Shaping a nanobody against a Pseudomonas STAS-like protein

Our target is a STAS-like domain-containing protein from Pseudomonas, possibly just one domain of it. The site combines helical surface, the strand near the amino terminus and adjoining loops, with acidic and hydrophobic side chains close together. The structures and binding effects we discuss all come from calculation, and none from experiment.

Here is the target: MNAMTIYVAKDFTRMPCVRNREDGKNSGEEFRDEILLPALRTNDQVVVDLDGVLSLGSSFLEEAFGGLVRKGYFTAKELGAKLVLKFQLASYVEETWGYIKIARKES

And here is the starting nanobody: QVQLQESGGGLVQAGGSLRLSCAVSGINSNNYTLYWYRQAPGKQRELVAIITTRGGIAYADSAKGRFTISRDNTKNTVYLQMDNLKPEDTAVYYCNAFEGRTHYWGQGTQVTVSS

The predicted pose of the binder on its target:
Amino acid sequence: MNAMTIYVAKDFTRMPCVRNREDGKNSGEEFRDEILLPALRTNDQVVVDLDGVLSLGSSFLEEAFGGLVRKGYFTAKELGAKLVLKFQLASYVEETWGYIKIARKES
Amino acid sequence: QVQLQESGGGLVQAGGSLRLSCAVSGINSNNYTLYWYRQAPGKQRELVAIITTRGGIAYADSAKGRFTISRDNTKNTVYLQMDNLKPEDTAVYYCNAFEGRTHYWGQGTQVTVSS
């Protein structure tokens, strides 16, 4: 079983608050496309650890995680089997899974 | 023409170190995310490490604490420092650059770790 843990605060940004590349640095779109998606494609489990961020934006979370479903890369069921979200505040984890579950494939 | 050339592989005893290099030409050093993958005989290719255009980094759990990815923009080269090598690290290591929605692959370099 292959696994990968992504430490967002340590290794990407302490301020995951931006949705798209045109909105600023370290966006949810960038995180999804360049880190999260390659990790999910080559590992049985991916842990995304958000502990240590100074701020955490709903637009970042929806783009990075809901966007996996909206773009047709994974279904919510597949993500349930592969993805683990870790954060000290459970409400943010629940919010993020909410984005995954309500998302619909756009194309 | 985009070219990726891996180097630095070889035979090393368990516990030893190697430094892999991926020399990139044909794309600007600030414009690509670089991945290290490895593939052992009979196994699927697995992702080892990532470094993004803006310096974001991620590691496979099997590499964490032992491997370090880094980028030298002046040489357009990405490195994988591999310490405390184990026999299970034996594989062909490939670098892969993602730029403009295209993935470019190197030819691979063999790493063999003897027990």
């Amino acid at each position: 079983m292959n696994a990968m843990t992504i430490y967002v605060a340590k290794d990407f940004t302490r301020m995951p608050c931006v949705r798209n590349r045109e909105d600023g640095k370290n966006s949810g779109e960038e995180f999804r496309d360049e880190i999260l998606l390659p990790a999910l494609r080559t590992n049985d489990q991916v842990v995304v650890d958000l502990d240590g961020v100074l701020s955490l934006g709903s637009s970042f979370l929806e783009e990075a995680f809901g966007g996996l479903v909206r773009k047709g890369y994974f279904t919510a069921k597949e993500l349930g089997a592969k993805l683990v979200l870790k954060f000290q505040l459970a409400s943010y984890v629940e919010e993020t899974w909410g984005y995954i579950k309500i998302a619909r494939k756009e194309s | 023409q985009v070219q990726l050339q891996e180097s630095g592989g070889g035979l090393v005893q368990a516990g030893g170190s190697l430094r892999l290099s991926c020399a990139v030409s044909g794309i600007n050093s600030n414009n690509y995310t670089l991945y290290w993958y490895r593939q052992a005989p009979g196994k699927q290719r697995e992702l080892v490490a990532i470094i993004t255009t803006r310096g974001g980094i991620a590691y496979a759990d099997s590499a964490k604490g032992r491997f370090t990815i880094s980028r030298d923009n002046t040489k357009n080269t990405v490195y994988l420092q591999m310490d405390n090598l184990k026999p299970e690290d034996t594989a062909v290591y490939y670098c892969n650059a993602f730029e403009g929605r295209t993935h470019y692959w190197g030819q691979g370099t063999q790493v063999t770790v003897s027990s």

Numbering runs sequentially along each chain, without an antibody scheme. At the outset, the nanobody's CDR1 meets target Glu34 and Pro38, its CDR2 spans target Asp11, Lys25, Glu30 and Ile35, and its framework lies along the target strand from Ala3 to Tyr7. Every mutation is in the nanobody, and each variant is compared with the parent sequence, meaning the best design so far.

We begin in CDR1 with p.Tyr35Phe. The tyrosine hydrogen-bonds to the backbone of target Glu34 and rests against Pro38. Predicted binding is reduced, and the variant cannot be placed reliably. Phenylalanine keeps the ring but lacks the hydroxyl, so that hydrogen bond probably matters.

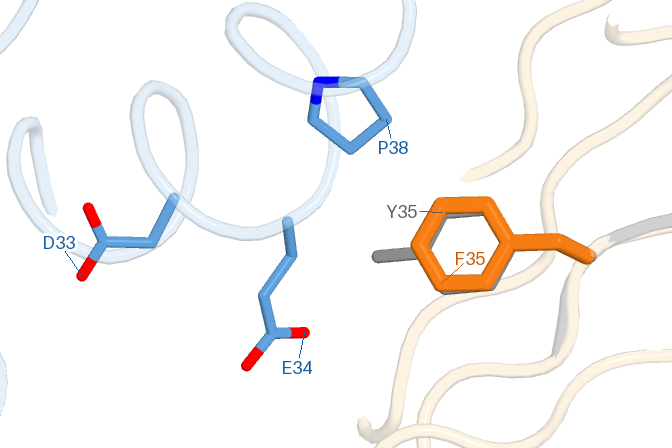
The p.Tyr35Phe variant laid onto the earlier pose near target Asp33, Glu34 and Pro38, with the old side chain gray, the new one orange and target residues blue. Only one of the repeated predictions is pictured each time, with dashes for its possible hydrogen bonds; some don't hold up in repeat predictions, and the text doesn't count them.

In CDR2 we have p.Ile50Gly + p.Gly55Glu. Ile50 lies against target Met4 and Ile35, while Gly55 only grazes Asp11. The modelled interaction gets weaker, with no dependable binding arrangement. Stripping away a hydrophobic side chain could be responsible, as could putting an acid near Asp11.

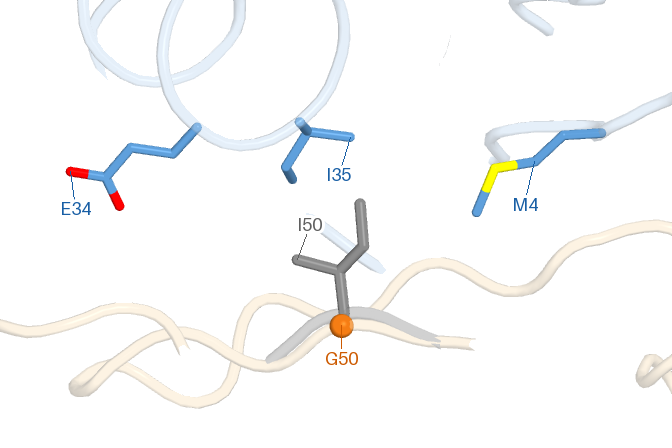
The p.Ile50Gly mutation laid onto the earlier pose, beside target Met4, Glu34 and Ile35.

Next comes p.Thr52Tyr + p.Arg54Gln, also in CDR2. Thr52 touches target Ile35, and Arg54 leans on Lys25 and forms a salt bridge with Glu30. Here predicted binding is reduced, and the placement is uncertain. The pair adds bulk and removes a charge, and this variant cannot separate those effects.

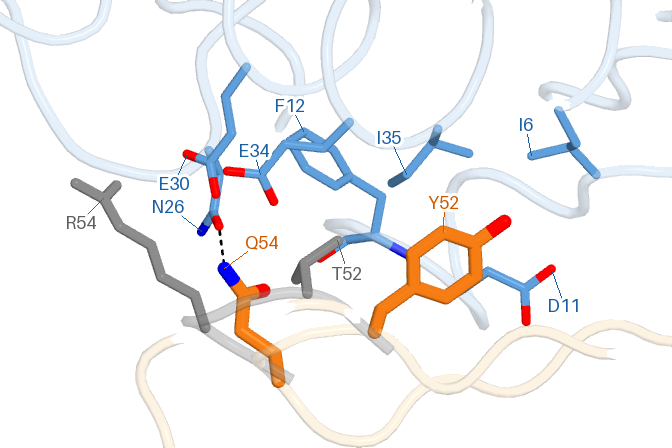
The p.Thr52Tyr + p.Arg54Gln mutations amid target residues including Asn26, Glu30, Glu34 and Ile35.

With p.Thr33Asn we replace a CDR1 threonine that both touches and hydrogen-bonds to target Glu34. The modelled interaction gets weaker, and no trustworthy pose emerges. Asparagine can still donate hydrogen bonds, but its longer amide may fit poorly so close to the glutamate.

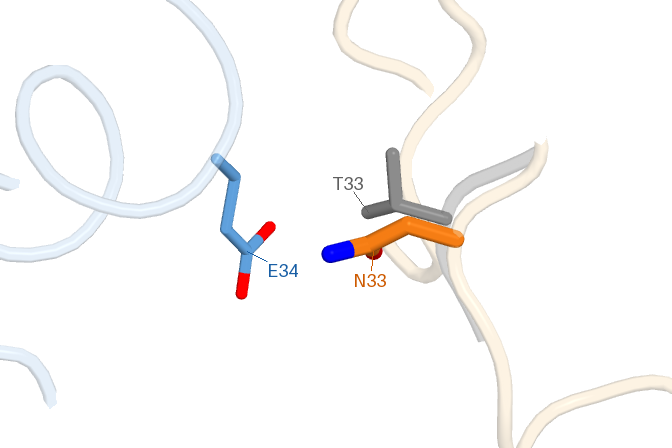
The p.Thr33Asn mutation next to target Glu34.

Its neighbour changes in p.Leu34Gly, and this leucine has no persistent contact with the target. Predicted binding is improved, so the variant becomes the parent sequence. Glycine makes no lasting contact either. An indirect effect on the shape of CDR1 is possible, but the contacts offer no explanation.

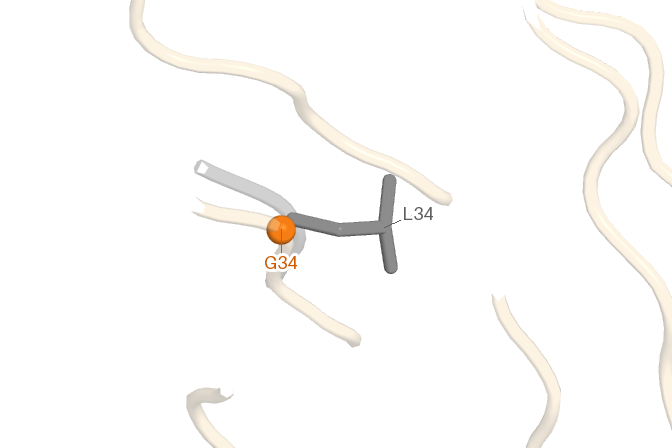
The p.Leu34Gly mutation, with no target residue close enough to draw.

Now consider p.Arg54Ser. In this parent, the CDR2 arginine touches target Lys25, hydrogen-bonds to Asn26 and forms its salt bridge with Glu30. The modelled interaction gets much stronger, and we carry the mutation forward. Ser54 hydrogen-bonds to the backbone of Asn26 and engages Glu30 through both its own backbone and its hydroxyl. Nanobody Thr52 gains a hydrogen bond to Glu30 and contact with Glu30 and Glu34, although nanobody Phe98 loses touch with Glu34. A small residue seems to let the loop settle against the helix, which is apparently worth more than the salt bridge.

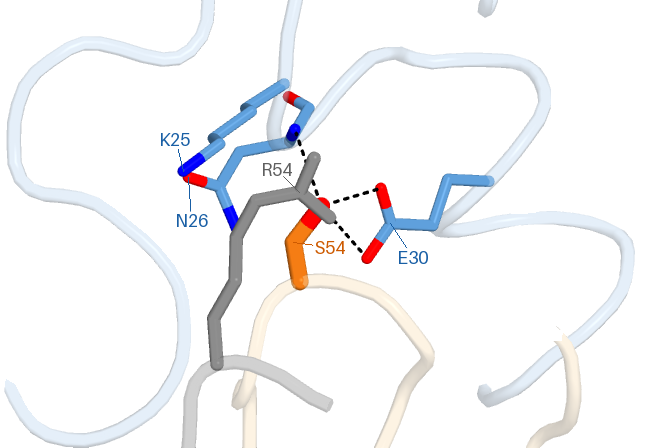
The p.Arg54Ser mutation with target Lys25, Asn26 and Glu30.

Further along CDR2 is p.Gly56Leu + p.Ile57Leu. Gly56 brushes target Asp11 and Phe12, and Ile57 makes a backbone-to-backbone hydrogen bond with Asp11. Predicted binding is sharply reduced. Leu56 reaches Phe12, and contacts appear elsewhere with target Asp33, Ala39 and Thr42. However, the backbone bond to Asp11 disappears, nanobody Thr52 lets go of Glu30, and Thr53 loses some contact with Glu34. The new contacts probably cannot compensate for a displaced loop.

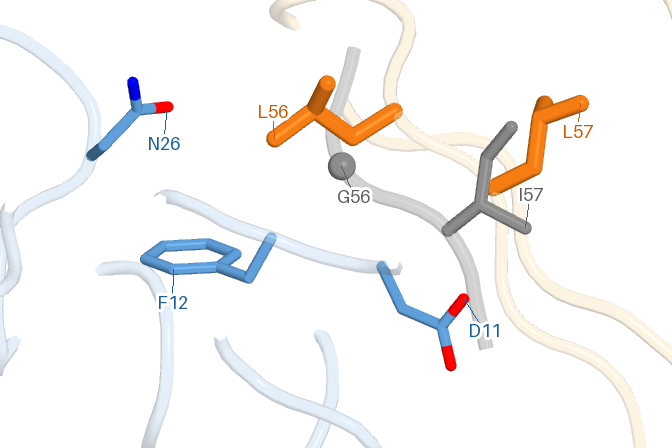
The p.Gly56Leu + p.Ile57Leu mutations near target Asp11, Phe12 and Asn26.

The variant p.Thr33Ala + p.Thr53Ser alters a threonine in CDR1 and another in CDR2, both of which touch and hydrogen-bond to target Glu34. The modelled interaction gets stronger, making this our new parent sequence. Ala33 still touches Glu34 without the hydrogen bond, while Ser53 keeps its backbone and side-chain bonds. Nanobody Phe98 regains contact with Glu34, and Ser54 loses its bond to Asn26. Smaller side chains may give the glutamate more room, though neither mutation can be credited alone.

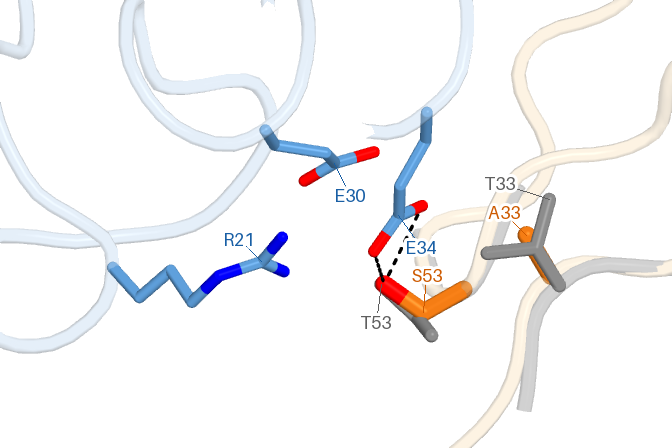
The p.Thr33Ala + p.Thr53Ser mutations around target Arg21, Glu30 and Glu34.

In p.Ser54Glu, the serine being replaced touches target Lys25 and hydrogen-bonds to Glu30. Predicted binding is greatly reduced. The nanobody adopts a different pose, with Glu54 against target Tyr7 and in a salt bridge with Lys10. In the original location, a longer, negative side chain would probably be repelled by Glu30.

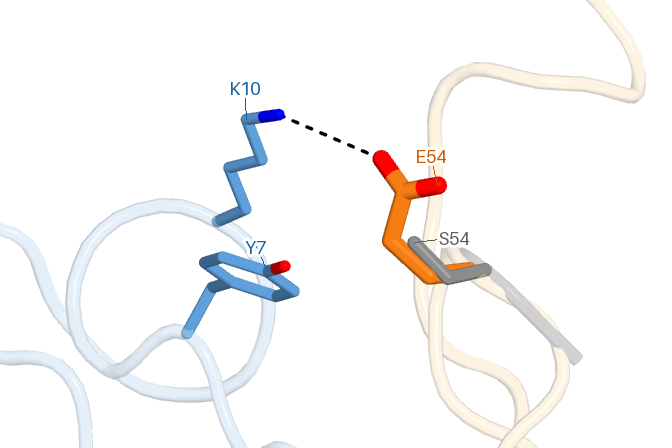
The p.Ser54Glu mutation near target Tyr7 and Lys10, with the old binder laid onto the new pose.

We turn to p.Ile57Thr + p.Arg101Gly. Ile57 rests on target Asp11 and shares a backbone hydrogen bond with it, while Arg101 in CDR3 has no regular target partner. Predicted binding is essentially unchanged, and the parent stays. Thr57 keeps the backbone bond despite losing the snug contact, and Gly101 remains unengaged. At position 57, the backbone may matter more than a hydrophobic side chain.

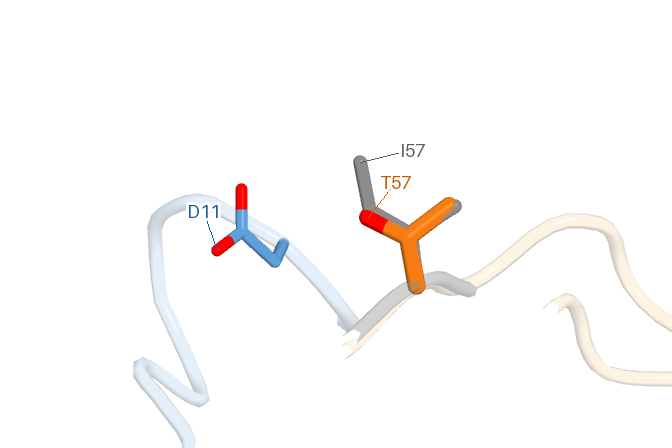
The p.Ile57Thr mutation beside target Asp11.

The mutation p.Ile50Val removes a single carbon from the CDR2 side chain that lies against target Ile35. The modelled interaction gets weaker. Valine only skims Glu34 and Ile35, and nanobody Ile57 loses its close contact with Asp11. The hydrophobic patch appears to need the full reach of isoleucine.

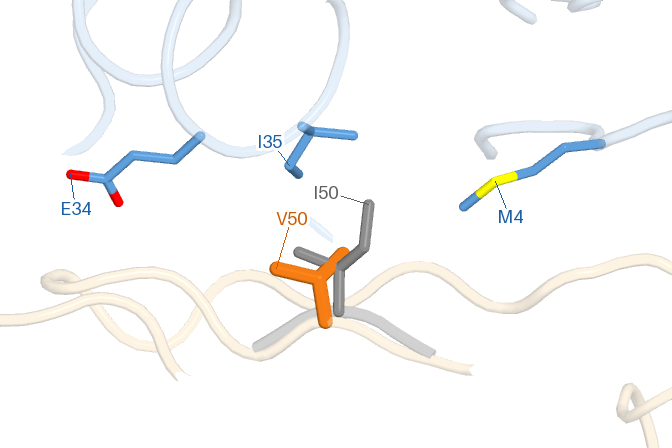
The p.Ile50Val mutation with target Met4, Glu34 and Ile35.

With p.Tyr59Arg, we change a CDR2 tyrosine that has only glancing contact with target Met4 and Thr5. The modelled interaction stays about the same, so we keep the parent. Arg59 comes near the like charge of target Lys10, but this peripheral position seems able to accommodate it.

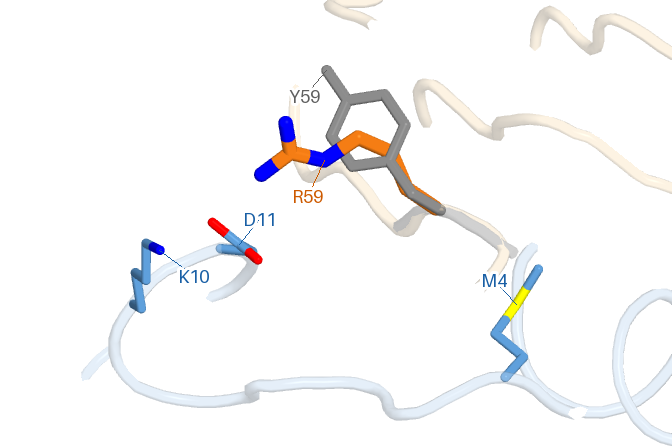
The p.Tyr59Arg mutation near target Met4, Lys10 and Asp11.

The pair p.Thr52Ser + p.Ser53Thr swaps neighbouring CDR2 residues. Thr52 hydrogen-bonds to target Glu30 and nestles among Glu30, Glu34 and Ile35, while Ser53 hydrogen-bonds to Glu34. Predicted binding is about unchanged, and the swap is not adopted. Both positions keep their hydrogen bonds. Ser52 gives up contact with Glu34, while nanobody Ser54 touches and bonds to Asn26. A small hydroxyl-bearing residue seems to be the shared requirement.

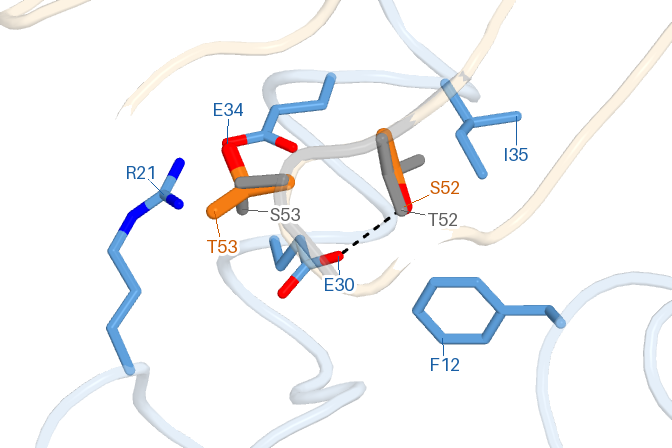
The p.Thr52Ser + p.Ser53Thr mutations among target Phe12, Arg21, Glu30, Glu34 and Ile35.

Then comes p.Thr52Tyr + p.Phe98Leu. Thr52 has those same contacts with target Glu30, Glu34 and Ile35, and Phe98 in CDR3 covers Asp33 and Glu34. The modelled interaction gets far weaker, leaving no credible placement. Crowding at position 52 is a plausible cause, but losing the ring at 98 may contribute.

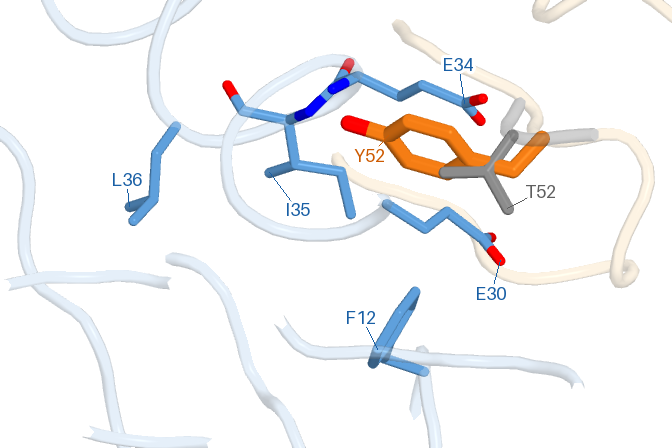
The p.Thr52Tyr mutation laid onto the earlier pose, near target Glu30, Glu34 and Ile35.

In p.Phe98Tyr, the CDR3 ring over target Asp33 and Glu34 acquires a hydroxyl. There is no appreciable change in predicted binding, and the parent is retained. Tyrosine touches the same residues without forming a new hydrogen bond, so the ring probably does the work in both.

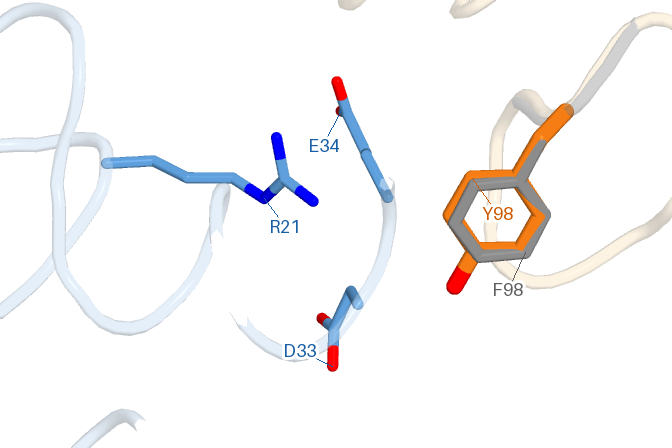
The p.Phe98Tyr mutation beside target Arg21, Asp33 and Glu34.

Now p.Thr52Tyr appears alone, replacing the threonine that bonds to target Glu30 and touches Glu34 and Ile35. Predicted binding is greatly reduced. The pose changes, with Tyr52 contacting target Met4, Ile6, Asp11, Ile35 and Ala39 and hydrogen-bonding to the backbone of Ile35. The ring is probably too large for the original space, which could also account for both paired variants containing it. A residue can gain contacts while the whole complex suffers.

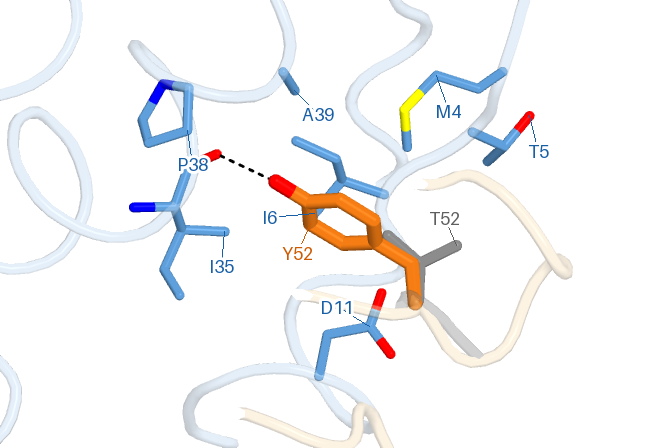
The p.Thr52Tyr mutation near target Met4, Ile6, Asp11, Ile35 and Ala39, with the old binder laid onto the new pose.

Within CDR2, p.Ile50Thr + p.Ser54Leu replaces the isoleucine against target Ile35 and the serine that touches Lys25 and bonds to Glu30. The modelled interaction gets much weaker, and the arrangement becomes uncertain. Either change could be at fault, since a shorter polar residue now faces a hydrophobic partner and a bulky hydrophobic one faces an acid.

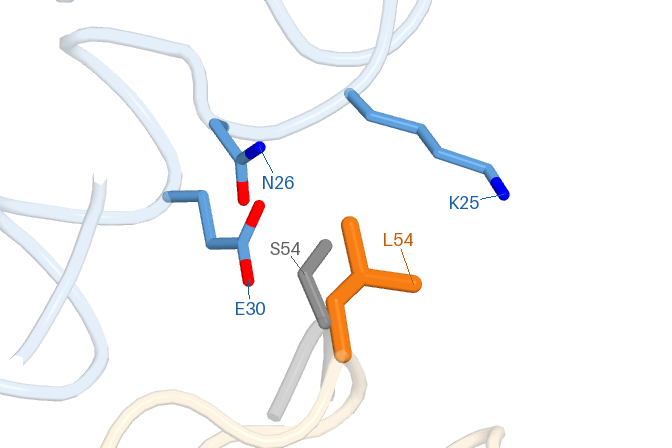
The p.Ser54Leu mutation with target Lys25, Asn26 and Glu30.

The variant p.Gly56Ser + p.Tyr59Pro changes CDR2 residues with only faint contacts, Gly56 to target Asp11 and Phe12, and Tyr59 to Met4 and Thr5. Predicted binding is strongly reduced. Neither replacement holds a contact, and the pose shifts. Nanobody Ser54 loses its backbone bond to Glu30, while Tyr35 and Ile57 ease away from Glu34 and Asp11, respectively. Removing glycine and introducing proline both restrict the backbone, so either may distort the loop.

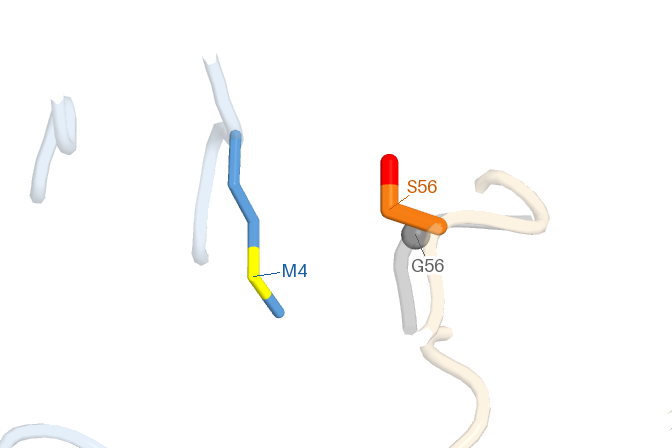
The p.Gly56Ser mutation near target Met4, with the old binder laid onto the new pose.

Back in CDR1, p.Tyr35Glu replaces the tyrosine that bonds to the backbone of target Glu34 and lies against Glu34 and Pro38. The modelled interaction gets far weaker, with no reliable pose. Glutamate supplies neither the ring nor the hydroxyl donor, and its charge is probably unwelcome beside an acidic helix.

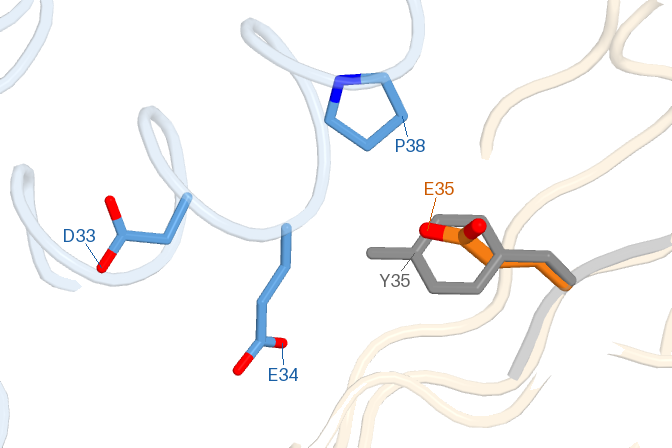
The p.Tyr35Glu variant laid onto the earlier pose, near target Asp33, Glu34 and Pro38.

The best design overall is therefore p.Thr33Ala + p.Leu34Gly + p.Thr53Ser + p.Arg54Ser. Its predicted binding is greatly improved over the start, and its interface is modelled with confidence.

Its sequence reads: QVQLQESGGGLVQAGGSLRLSCAVSGINSNNYAGYWYRQAPGKQRELVAIITSSGGIAYADSAKGRFTISRDNTKNTVYLQMDNLKPEDTAVYYCNAFEGRTHYWGQGTQVTVSS

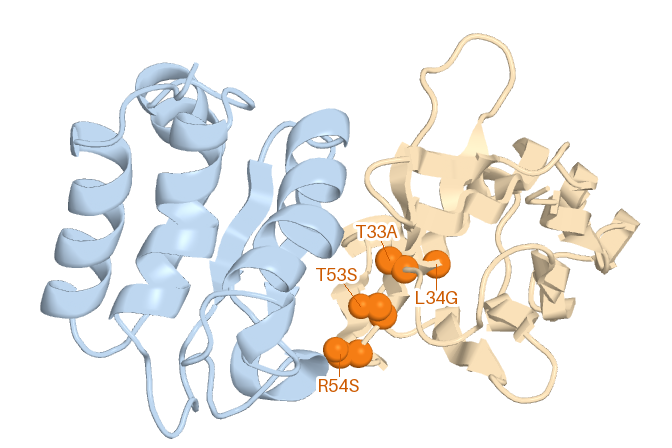
The whole final complex, with the target pale blue, the binder pale orange and the side chains that differ from the start shown as orange spheres.

So what does this target want? The predictions favor small hydroxyl-bearing residues at nanobody positions 52 to 54, where side chains and backbone together hydrogen-bond to target Glu30 and Glu34. Serine at 54 is the clearest gain, while serine and threonine can trade places at 52 and 53. Around that centre, they favor tyrosine at 35 for the Glu34 backbone and Pro38, and isoleucine at 50 for target Ile35. Alanine at 33 is favored in combination with Ser53, and glycine at 34 helps for reasons that remain unclear.

Either phenylalanine or tyrosine serves at 98, and position 57 tolerates threonine with its backbone bond to target Asp11 intact. In the framework, Leu47 meets target Met4 and Pro38, Asp61 bonds to Ala3 and Thr5, and Lys64 bonds to Tyr7, although no variant tests these positions.

The predictions argue against tyrosine at 52, long side chains at 54, acids at 35 or 54, asparagine at 33 and shortening Ile50. On the evidence of paired mutations, they also suggest keeping Gly56 and avoiding proline at 59. Above all, they favor a compact CDR2 that sits close to the acidic helix.